# Tuning a minibinder against an Rsd/AlgQ family anti-sigma factor

How can a small protein grip a helical surface where aromatic and aliphatic side chains lie among charged ones? Covering nonpolar groups is generally favorable, but a polar group stripped of water needs a new partner. That is the problem posed by this site on an Rsd/AlgQ family anti-sigma factor from Gammaproteobacteria.

Target sequence: MASDQPTSTDRRARSKERMAGLVSSRNETLALYSNLASNRPYTAGDQTEEMVRRFCQALVDYAATAHFQLYRYIVENKERRQAVLALAEQVYPQIAATTDAILDFNDRYDVAPLETRIGDLADDLSQLGELLADRIQLEDQVIEALDGAR

Starting minibinder, 74 residues: RRRRDFSRDRLFRRAKLRRFFKDLDEALEIFFEFFTDDDDDDGPDDDTPDSDELIEALFELMDELEDFMARYRQ

Here is the predicted structure of the unmutated complex.
Amino acid sequence: MASDQPTSTDRRARSKERMAGLVSSRNETLALYSNLASNRPYTAGDQTEEMVRRFCQALVDYAATAHFQLYRYIVENKERRQAVLALAEQVYPQIAATTDAILDFNDRYDVAPLETRIGDLADDLSQLGELLADRIQLEDQVIEALDGAR
Amino acid sequence: RRRRDFSRDRLFRRAKLRRFFKDLDEALEIFFEFFTDDDDDDGPDDDTPDSDELIEALFELMDELEDFMARYRQ
Repeated sequence: MASDQPTSTDRRARSKERMAGLVSSRNETLALYSNLASNRPYTAGDQTEEMVRRFCQALVDYAATAHFQLYRYIVENKERRQAVLALAEQVYPQIAATTDAILDFNDRYDVAPLETRIGDLADDLSQLGELLADRIQLEDQVIEALDGAR
Repeated sequence: RRRRDFSRDRLFRRAKLRRFFKDLDEALEIFFEFFTDDDDDDGPDDDTPDSDELIEALFELMDELEDFMARYRQ
């Protein structure tokens, strides 16, 4: 039985428990992406609008979860090896750039009526898919380093 | 500034979300500069009040983002 109960705060939960939320949010986002990306050609209508809205929400939830799970763990354990901190510092700006792109996608598709943007959706999703793959690789580099530095 | 029901609310929420992420990114940049640029390797020294204050400010900002996200998931 895993009874390591930190009495101070949930903030110091072990990385494995924290990473479960990140992985879950990532998987939901990828599932919604795949569903939306495979629905070409796109037509404006209630079902497509709901798919896009759900995807946009999952995207920002996923982007925020990295700050909750990944960086919070690094900050809590600031006494970890310098190699882990140096790797995180090295990849963090690239992760931040993907967050900016996620927010740009959301500005296009969650704010304005879908009809004004639906002609661009296929290309924007293709670019976003490549960006998500890059972000996942960056996140996984940090996660692997954290597991190795235990 | 022209107002529409759904566009006004969503635009305001997206601007606030973007500001949260920018603030977190800036705070993390400061954190990494303090804890990875030290040639002396001052040591990861939990005893200094400055490092504790920075870490607590980061946690507060992360908590604020989490609360903000919970309100906009509905």

All structures and binding effects here are model predictions, so experiments might show something different. Each trial mutates the current lead and is compared with it, and only a mutation that improves on it is carried forward.

## Trial 1: F32N

Should F32N be avoided?

Result: Yes, predicted binding drops. Phe32, in the binder's first helix, rests against target Ala88, Glu89 and Tyr92. With asparagine, the binder cannot be placed reliably on the target. A small polar amide is probably a poor substitute for the ring's broad nonpolar surface.

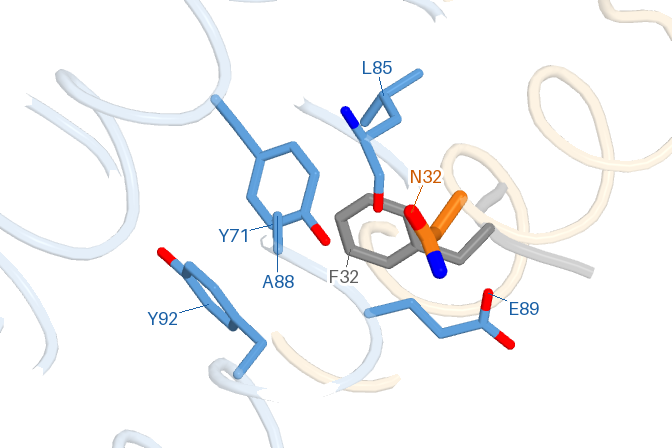
F32N, with the old side chain in gray, the new one in orange, and target Tyr71, Leu85, Ala88, Glu89 and Tyr92 in blue. Only one of the repeated predictions is pictured each time, with dashes for its possible hydrogen bonds; the discussion ignores those that don't recur across predictions.

## Trial 2: M69V

Does M69V help, hurt or make no difference?

Result: It is predicted to be neutral. Met69, in the binder's second helix, touches target Val60, Asp61 and Ala64. The shorter valine gives up Val60, while binder Arg14 gains contact with target Val111. Methionine's full reach appears dispensable.

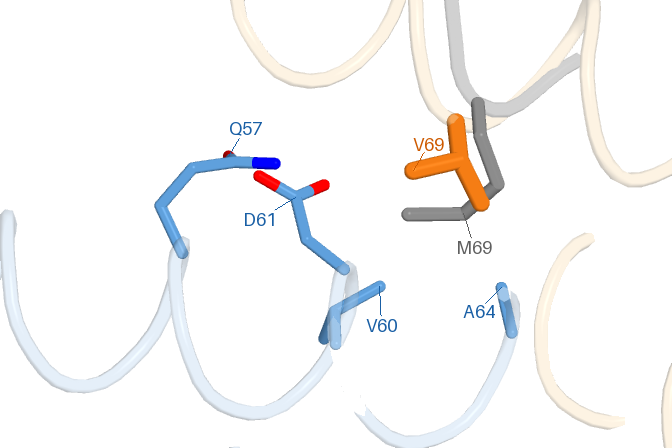
M69V beside target Gln57, Val60, Asp61 and Ala64.

## Trial 3: F32A

Does the F32A variant represent an improvement in binding?

Result: No, it is a predicted regression. Alanine only grazes target Leu85 and Ala88, losing the ring's contacts with Glu89 and Tyr92. Binder Phe35 also loses its backbone hydrogen bond to target Gln82, and binder Phe59 its contact with target Glu76. Since alanine is nonpolar, side-chain size seems to matter here.

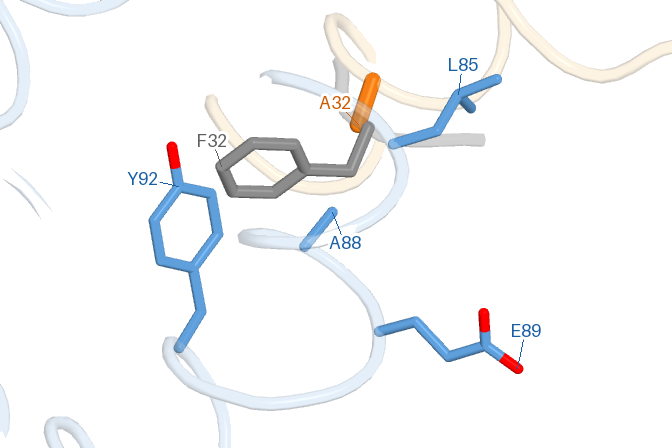
F32A among target Leu85, Ala88, Glu89 and Tyr92.

## Trial 4: D46R

Does D46R weaken the interaction between binder and target?

Result: No, the modelled interaction is essentially unaffected. Asp46, in the binder's loop, forms a salt bridge with target Lys78 but also lies against the like-charged Glu79. Arginine makes no lasting contact. Losing an attraction and a repulsion together may leave little net change.

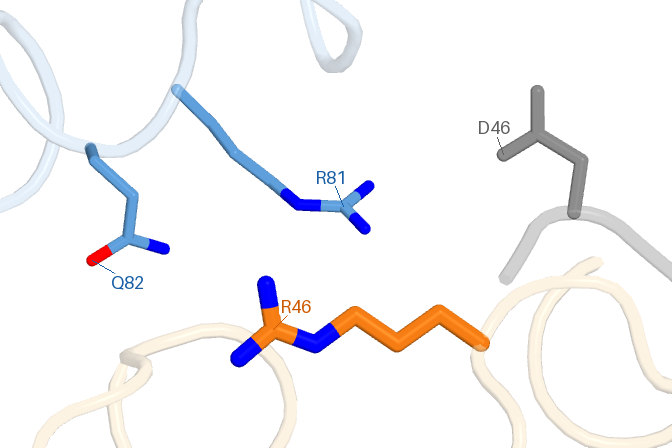
D46R, with the old binder laid onto the new pose, near target Arg81 and Gln82.

## Trial 5: E26I

Should E26I be avoided?

Result: Not necessarily; its computed effect is neutral. Glu26, in the binder's first helix, only brushes target Tyr92, and isoleucine finds no steady partner. Binder Arg10 loses a hydrogen bond to the backbone of target Asp110, at no evident cost.

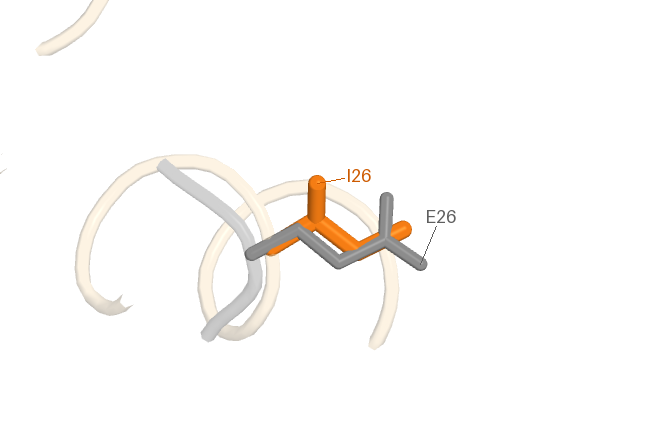
E26I, with no target residue close enough to be drawn.

## Trial 6: F32H

How does F32H rate: helpful, harmful or neutral?

Result: Harmful to predicted binding. Phenylalanine's fit against target Ala88, Glu89 and Tyr92 gives way to an uncertain binding arrangement. Histidine is aromatic but smaller and more polar. Together with asparagine and alanine, it suggests that binder position 32 needs both bulk and hydrophobicity.

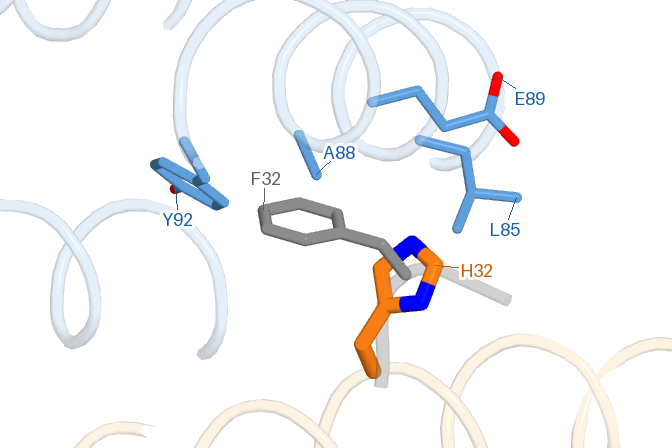
F32H next to target Leu85, Ala88, Glu89 and Tyr92.

## Trial 7: E26M

Does the E26M variant bind the target better?

Result: No, predicted binding is neither better nor worse. Glutamate's faint contact with target Tyr92 disappears, as does the backbone hydrogen bond between binder Phe35 and target Gln82. Like isoleucine, methionine never settles on the target, so extra nonpolar surface here probably has nothing to cover.

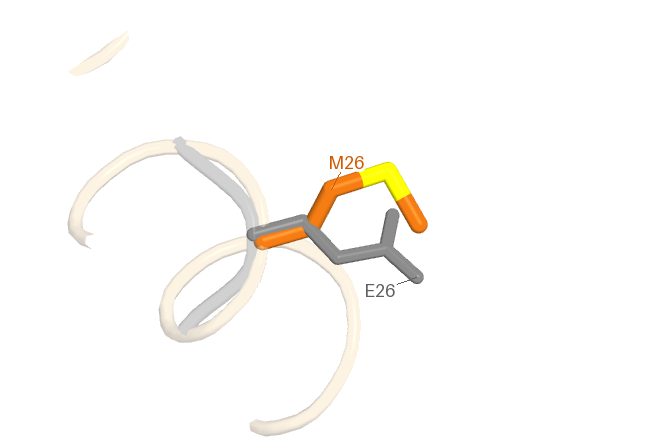
E26M, with no target residue near enough to show.

## Trial 8: F31N

Does F31N weaken the interaction?

Result: Yes, it weakens the modelled interaction. Phe31, in the binder's first helix, lies against target Val75 and Lys78, whose side chain is largely hydrocarbon despite its charged tip. Asparagine leaves the binder's placement in doubt, plausibly because it cannot cover that surface.

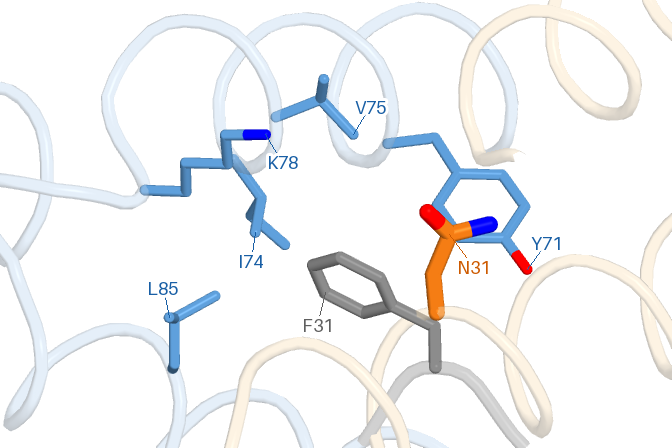
F31N with target Tyr71, Ile74, Val75, Lys78 and Leu85.

## Trial 9: F31Q

Should F31Q be avoided?

Result: Yes, predicted binding drops sharply. The ring that meets target Val75 and Lys78 is gone again, and no dependable complex emerges. A longer amide evidently cannot replace it, though the contacts do not explain why glutamine fares worse than asparagine.

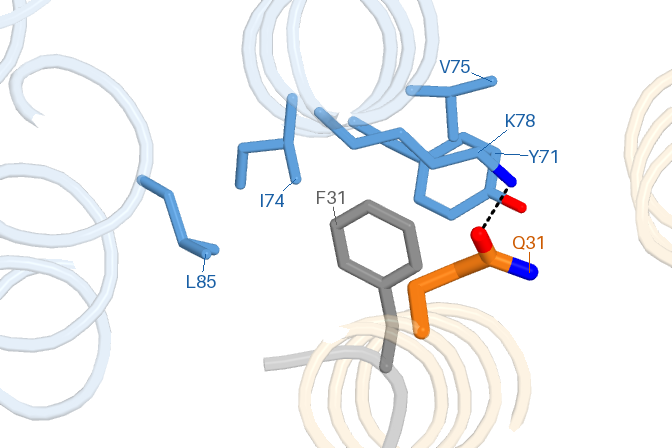
F31Q near target Tyr71, Ile74, Val75, Lys78 and Leu85.

## Trial 10: P44I

Does P44I help, hurt or leave binding unchanged?

Result: Computed binding is about the same. Pro44, in the binder's loop, scarcely reaches target Glu79, and isoleucine holds no contact. Proline's backbone rigidity seems to matter little at this peripheral position.

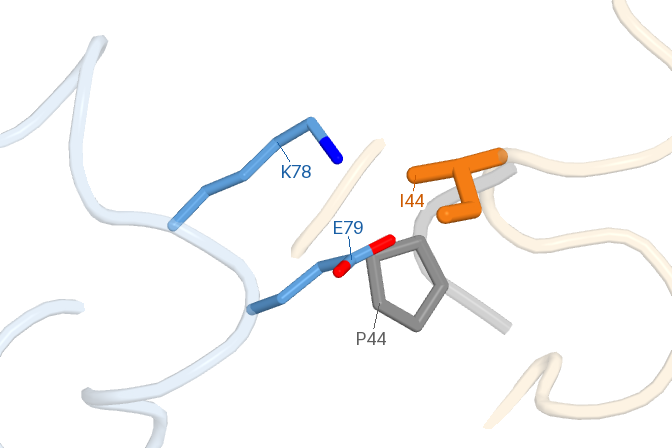
P44I, with the old binder laid onto the new pose, beside target Lys78 and Glu79.

## Trial 11: D52P

Is the D52P variant an improvement?

Result: No, it is expected to bind about as well as the current lead. Asp52, early in the binder's second helix, has only a glancing contact with target Lys78, and proline has no persistent one. Proline often disrupts helices, but may be tolerated this close to the start of one.

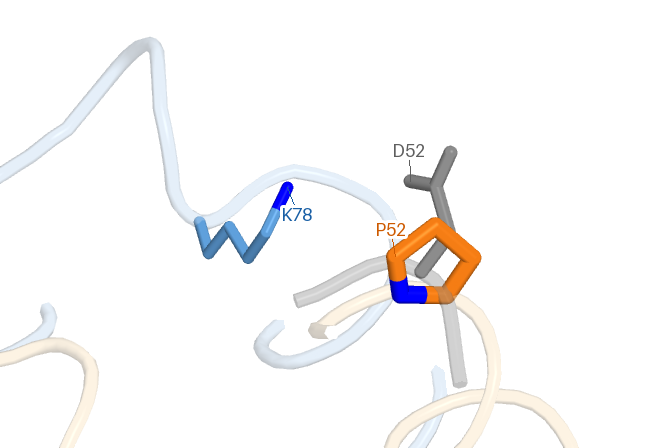
D52P beside target Lys78.

## Trial 12: M62E

Does M62E weaken the binder's hold on the target?

Result: Yes, the predicted hold weakens. Met62, in the binder's second helix, nestles against target Tyr71 and Arg72. Glutamate trades Tyr71 for target Phe68 and forms a salt bridge with Arg72. Phe68 also gains contact with binder Leu24 and loses it with binder Glu66. The salt bridge probably cannot repay the cost of putting a charge in partly nonpolar surroundings.

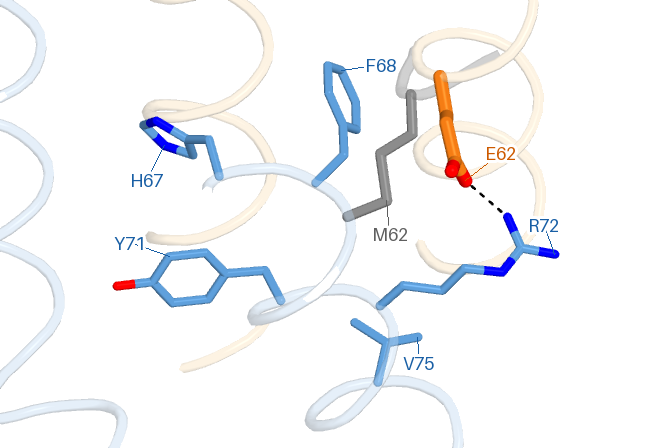
M62E among target His67, Phe68, Tyr71, Arg72 and Val75.

## Trial 13: F31A

Should F31A be avoided?

Result: Yes, computed binding falls. Without the ring against target Val75 and Lys78, the binder has no well-defined placement. Alanine adds no polar group, so lost ring packing is the likeliest cause shared with the two amide variants.

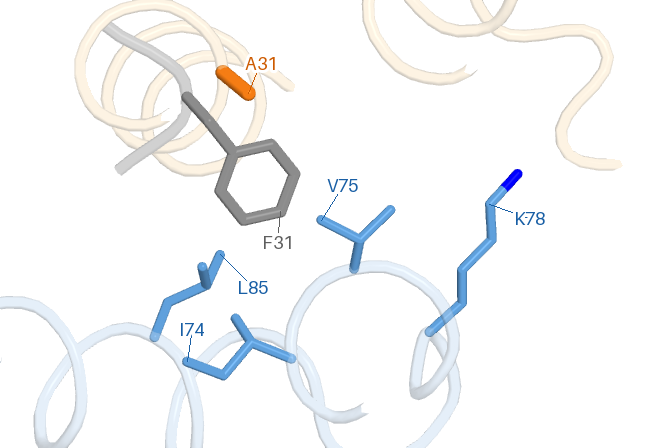
F31A alongside target Ile74, Val75, Lys78 and Leu85.

## Trial 14: D25Q

Is D25Q helpful, harmful or neutral?

Result: Neutral, in the prediction. Asp25, in the binder's first helix, hydrogen-bonds to target His67 and meets target Tyr92 through packing and a backbone hydrogen bond. Glutamine loses those bonds but lies against target Tyr92 and Ala96, while binder Leu17 slips off target Val60. The new packing may offset the losses.

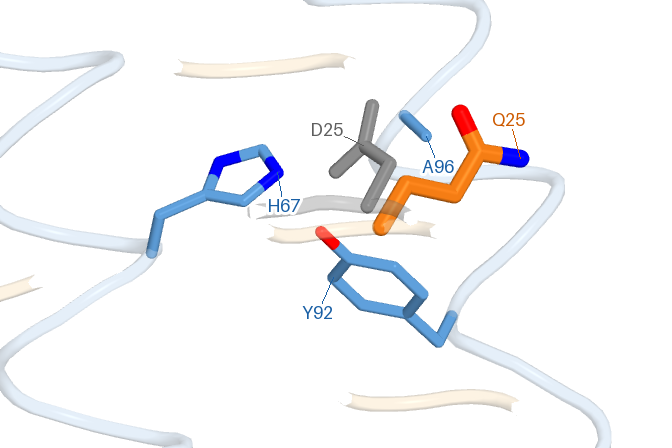
D25Q with target His67, Tyr92 and Ala96.

## Trial 15: M62F

Does the M62F variant represent an improvement in binding?

Result: Yes, a predicted improvement, and it becomes the current lead. Phenylalanine keeps methionine's contacts with target Tyr71 and Arg72 and adds Val75. Elsewhere, binder Arg14 gains target Leu103, binder Leu17 eases away from target Val60 and Leu103, and binder Phe21 leaves target Ala63. A large uncharged ring probably fills this patch better than methionine, without the burial penalty of glutamate.

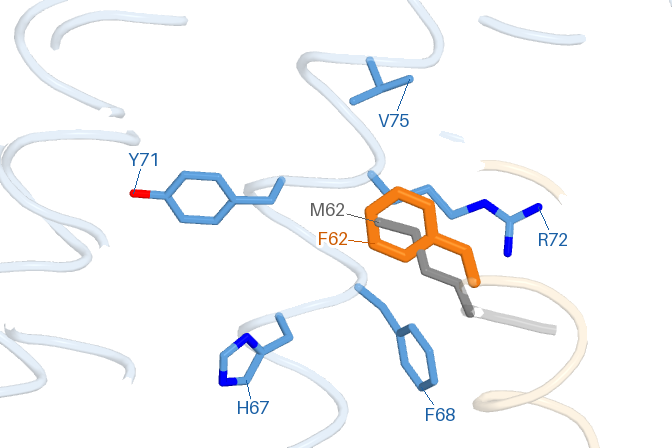
M62F among target His67, Phe68, Tyr71, Arg72 and Val75.

## Trial 16: M69Y

Does M69Y weaken the interaction?

Result: No, the modelled interaction hardly changes, and the current lead keeps Met69. That residue touches target Val60 and Ala64, whereas tyrosine meets Ala64 and Phe68 and hydrogen-bonds to Asp61. Binder Leu17 and Phe20 gain packing, but binder Ser7 and Leu11 lose target Val111, and binder Arg14 loses target Leu103. These shifts may cancel out.

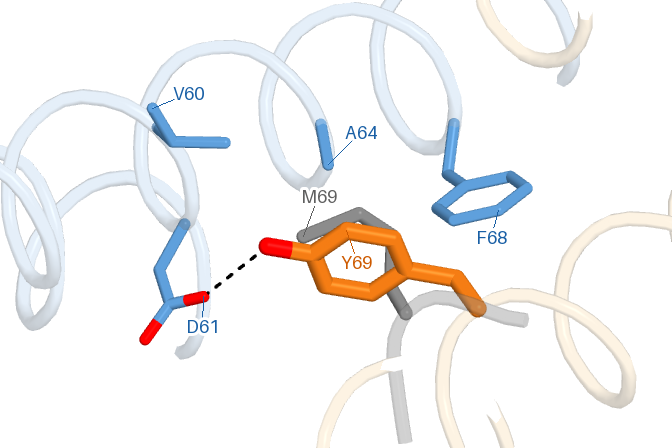
M69Y near target Val60, Asp61, Ala64 and Phe68.

## Trial 17: L17Q

Should L17Q be avoided?

Result: Yes, predicted binding falls steeply. In the current lead, first-helix Leu17 only skims target Val60 and Leu103, yet glutamine leaves no trustworthy model of the complex. Such light contacts do not explain so large a loss. Leucine might support the binder's fold, or occupy a space too sheltered for an amide.

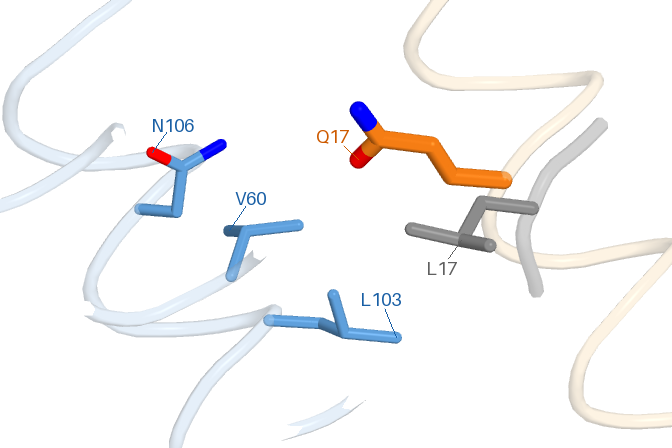
L17Q beside target Val60, Leu103 and Asn106.

## Trial 18: F31Y

How does F31Y rate: helpful, harmful or neutral?

Result: Helpful to predicted binding, so it joins M62F in the current lead. Before the mutation, binder Phe31 contacts target Ile74, Val75 and Leu85. Tyrosine retains Val75 and hydrogen-bonds to target Arg80. Binder Phe21 and Leu24 settle onto target Phe68, while binder Arg18 loses its hydrogen bond to the backbone of target Leu103 and binder Met69 leaves target Val60. Tyrosine probably succeeds by adding a polar partner while keeping the ring that asparagine, glutamine and alanine lack.

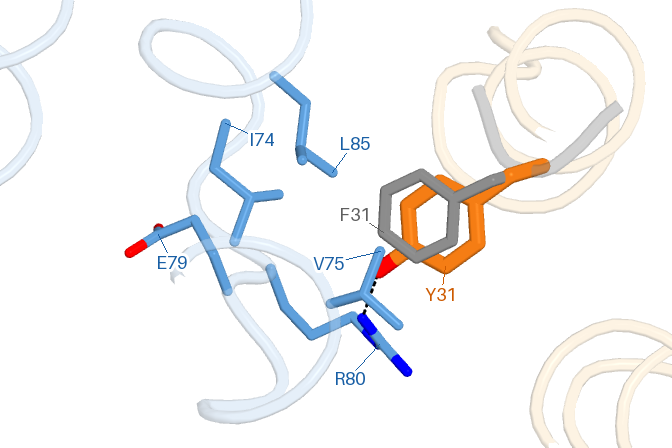
F31Y with target Ile74, Val75, Glu79, Arg80 and Leu85.

## Trial 19: R71Q

Does the R71Q variant improve binding?

Result: No, computed binding is neither better nor worse, and the current lead stands. Neither arginine nor glutamine at this position in the binder's second helix engages the target steadily. Binder Asp37 gains a backbone hydrogen bond to target Gln82, and binder Ser7 loses packing against target Val111, with little net effect.

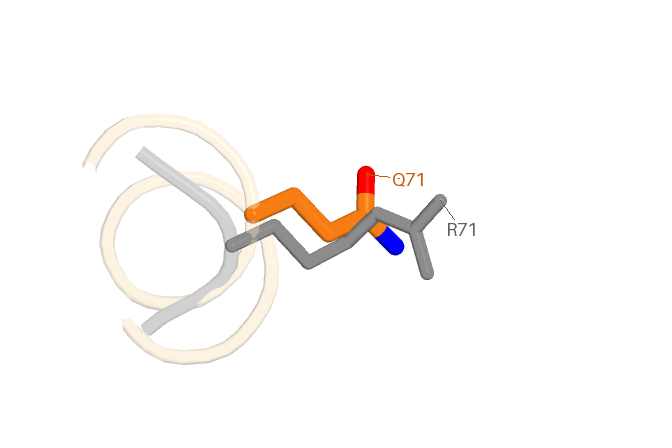
R71Q, with no target residue close enough to appear.

## The final design

The best design carries F31Y/M62F. It is predicted to bind far better than the starting design, and its interface is modelled with confidence.

Final sequence: RRRRDFSRDRLFRRAKLRRFFKDLDEALEIYFEFFTDDDDDDGPDDDTPDSDELIEALFELFDELEDFMARYRQ

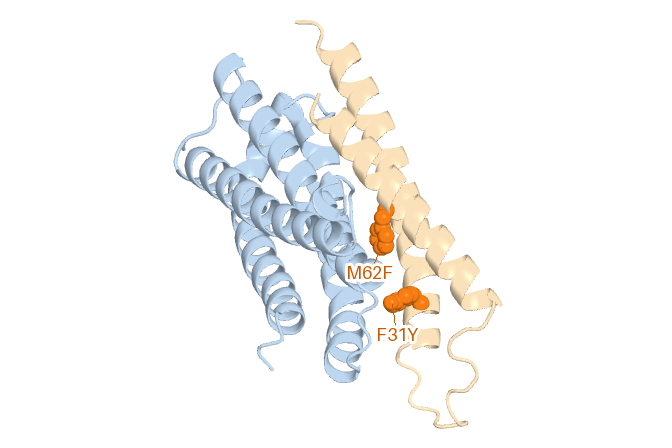
The whole final complex, with the target in pale blue, the binder in pale orange and the F31Y/M62F side chains as orange spheres.

## What this target wants from a binder

The predictions favor large aromatic side chains over the target's nonpolar patches. Binder position 62 does best with phenylalanine, which ends up against target Phe68, Tyr71, Arg72 and Val75. Position 31 does best with tyrosine, which covers target Val75 and hydrogen-bonds to Arg80. Position 32 favors phenylalanine, against target Tyr71, Leu85, Ala88 and Glu89. Binder Leu17, which finally rests on target Ala64, is worth keeping despite its modest contacts.

Modelled salt bridges flank this core: binder Arg10, Arg14 and Arg18 face the target's acidic stretch of Asp104, Asp107 and Asp110, binder Asp63 and Glu66 pair with target Arg72, and binder Arg73 pairs with target Asp61. No trial mutates these binder residues, so their contribution is untested.

The predictions argue against small or amide side chains at binder positions 31 and 32, histidine at 32, glutamine at 17 and glutamate at 62, even though that glutamate makes a salt bridge. The mutations tried at 25, 26, 44, 46, 52, 69 and 71 change little. Overall, they favor preserving nonpolar coverage and adding a polar group only where the packing survives.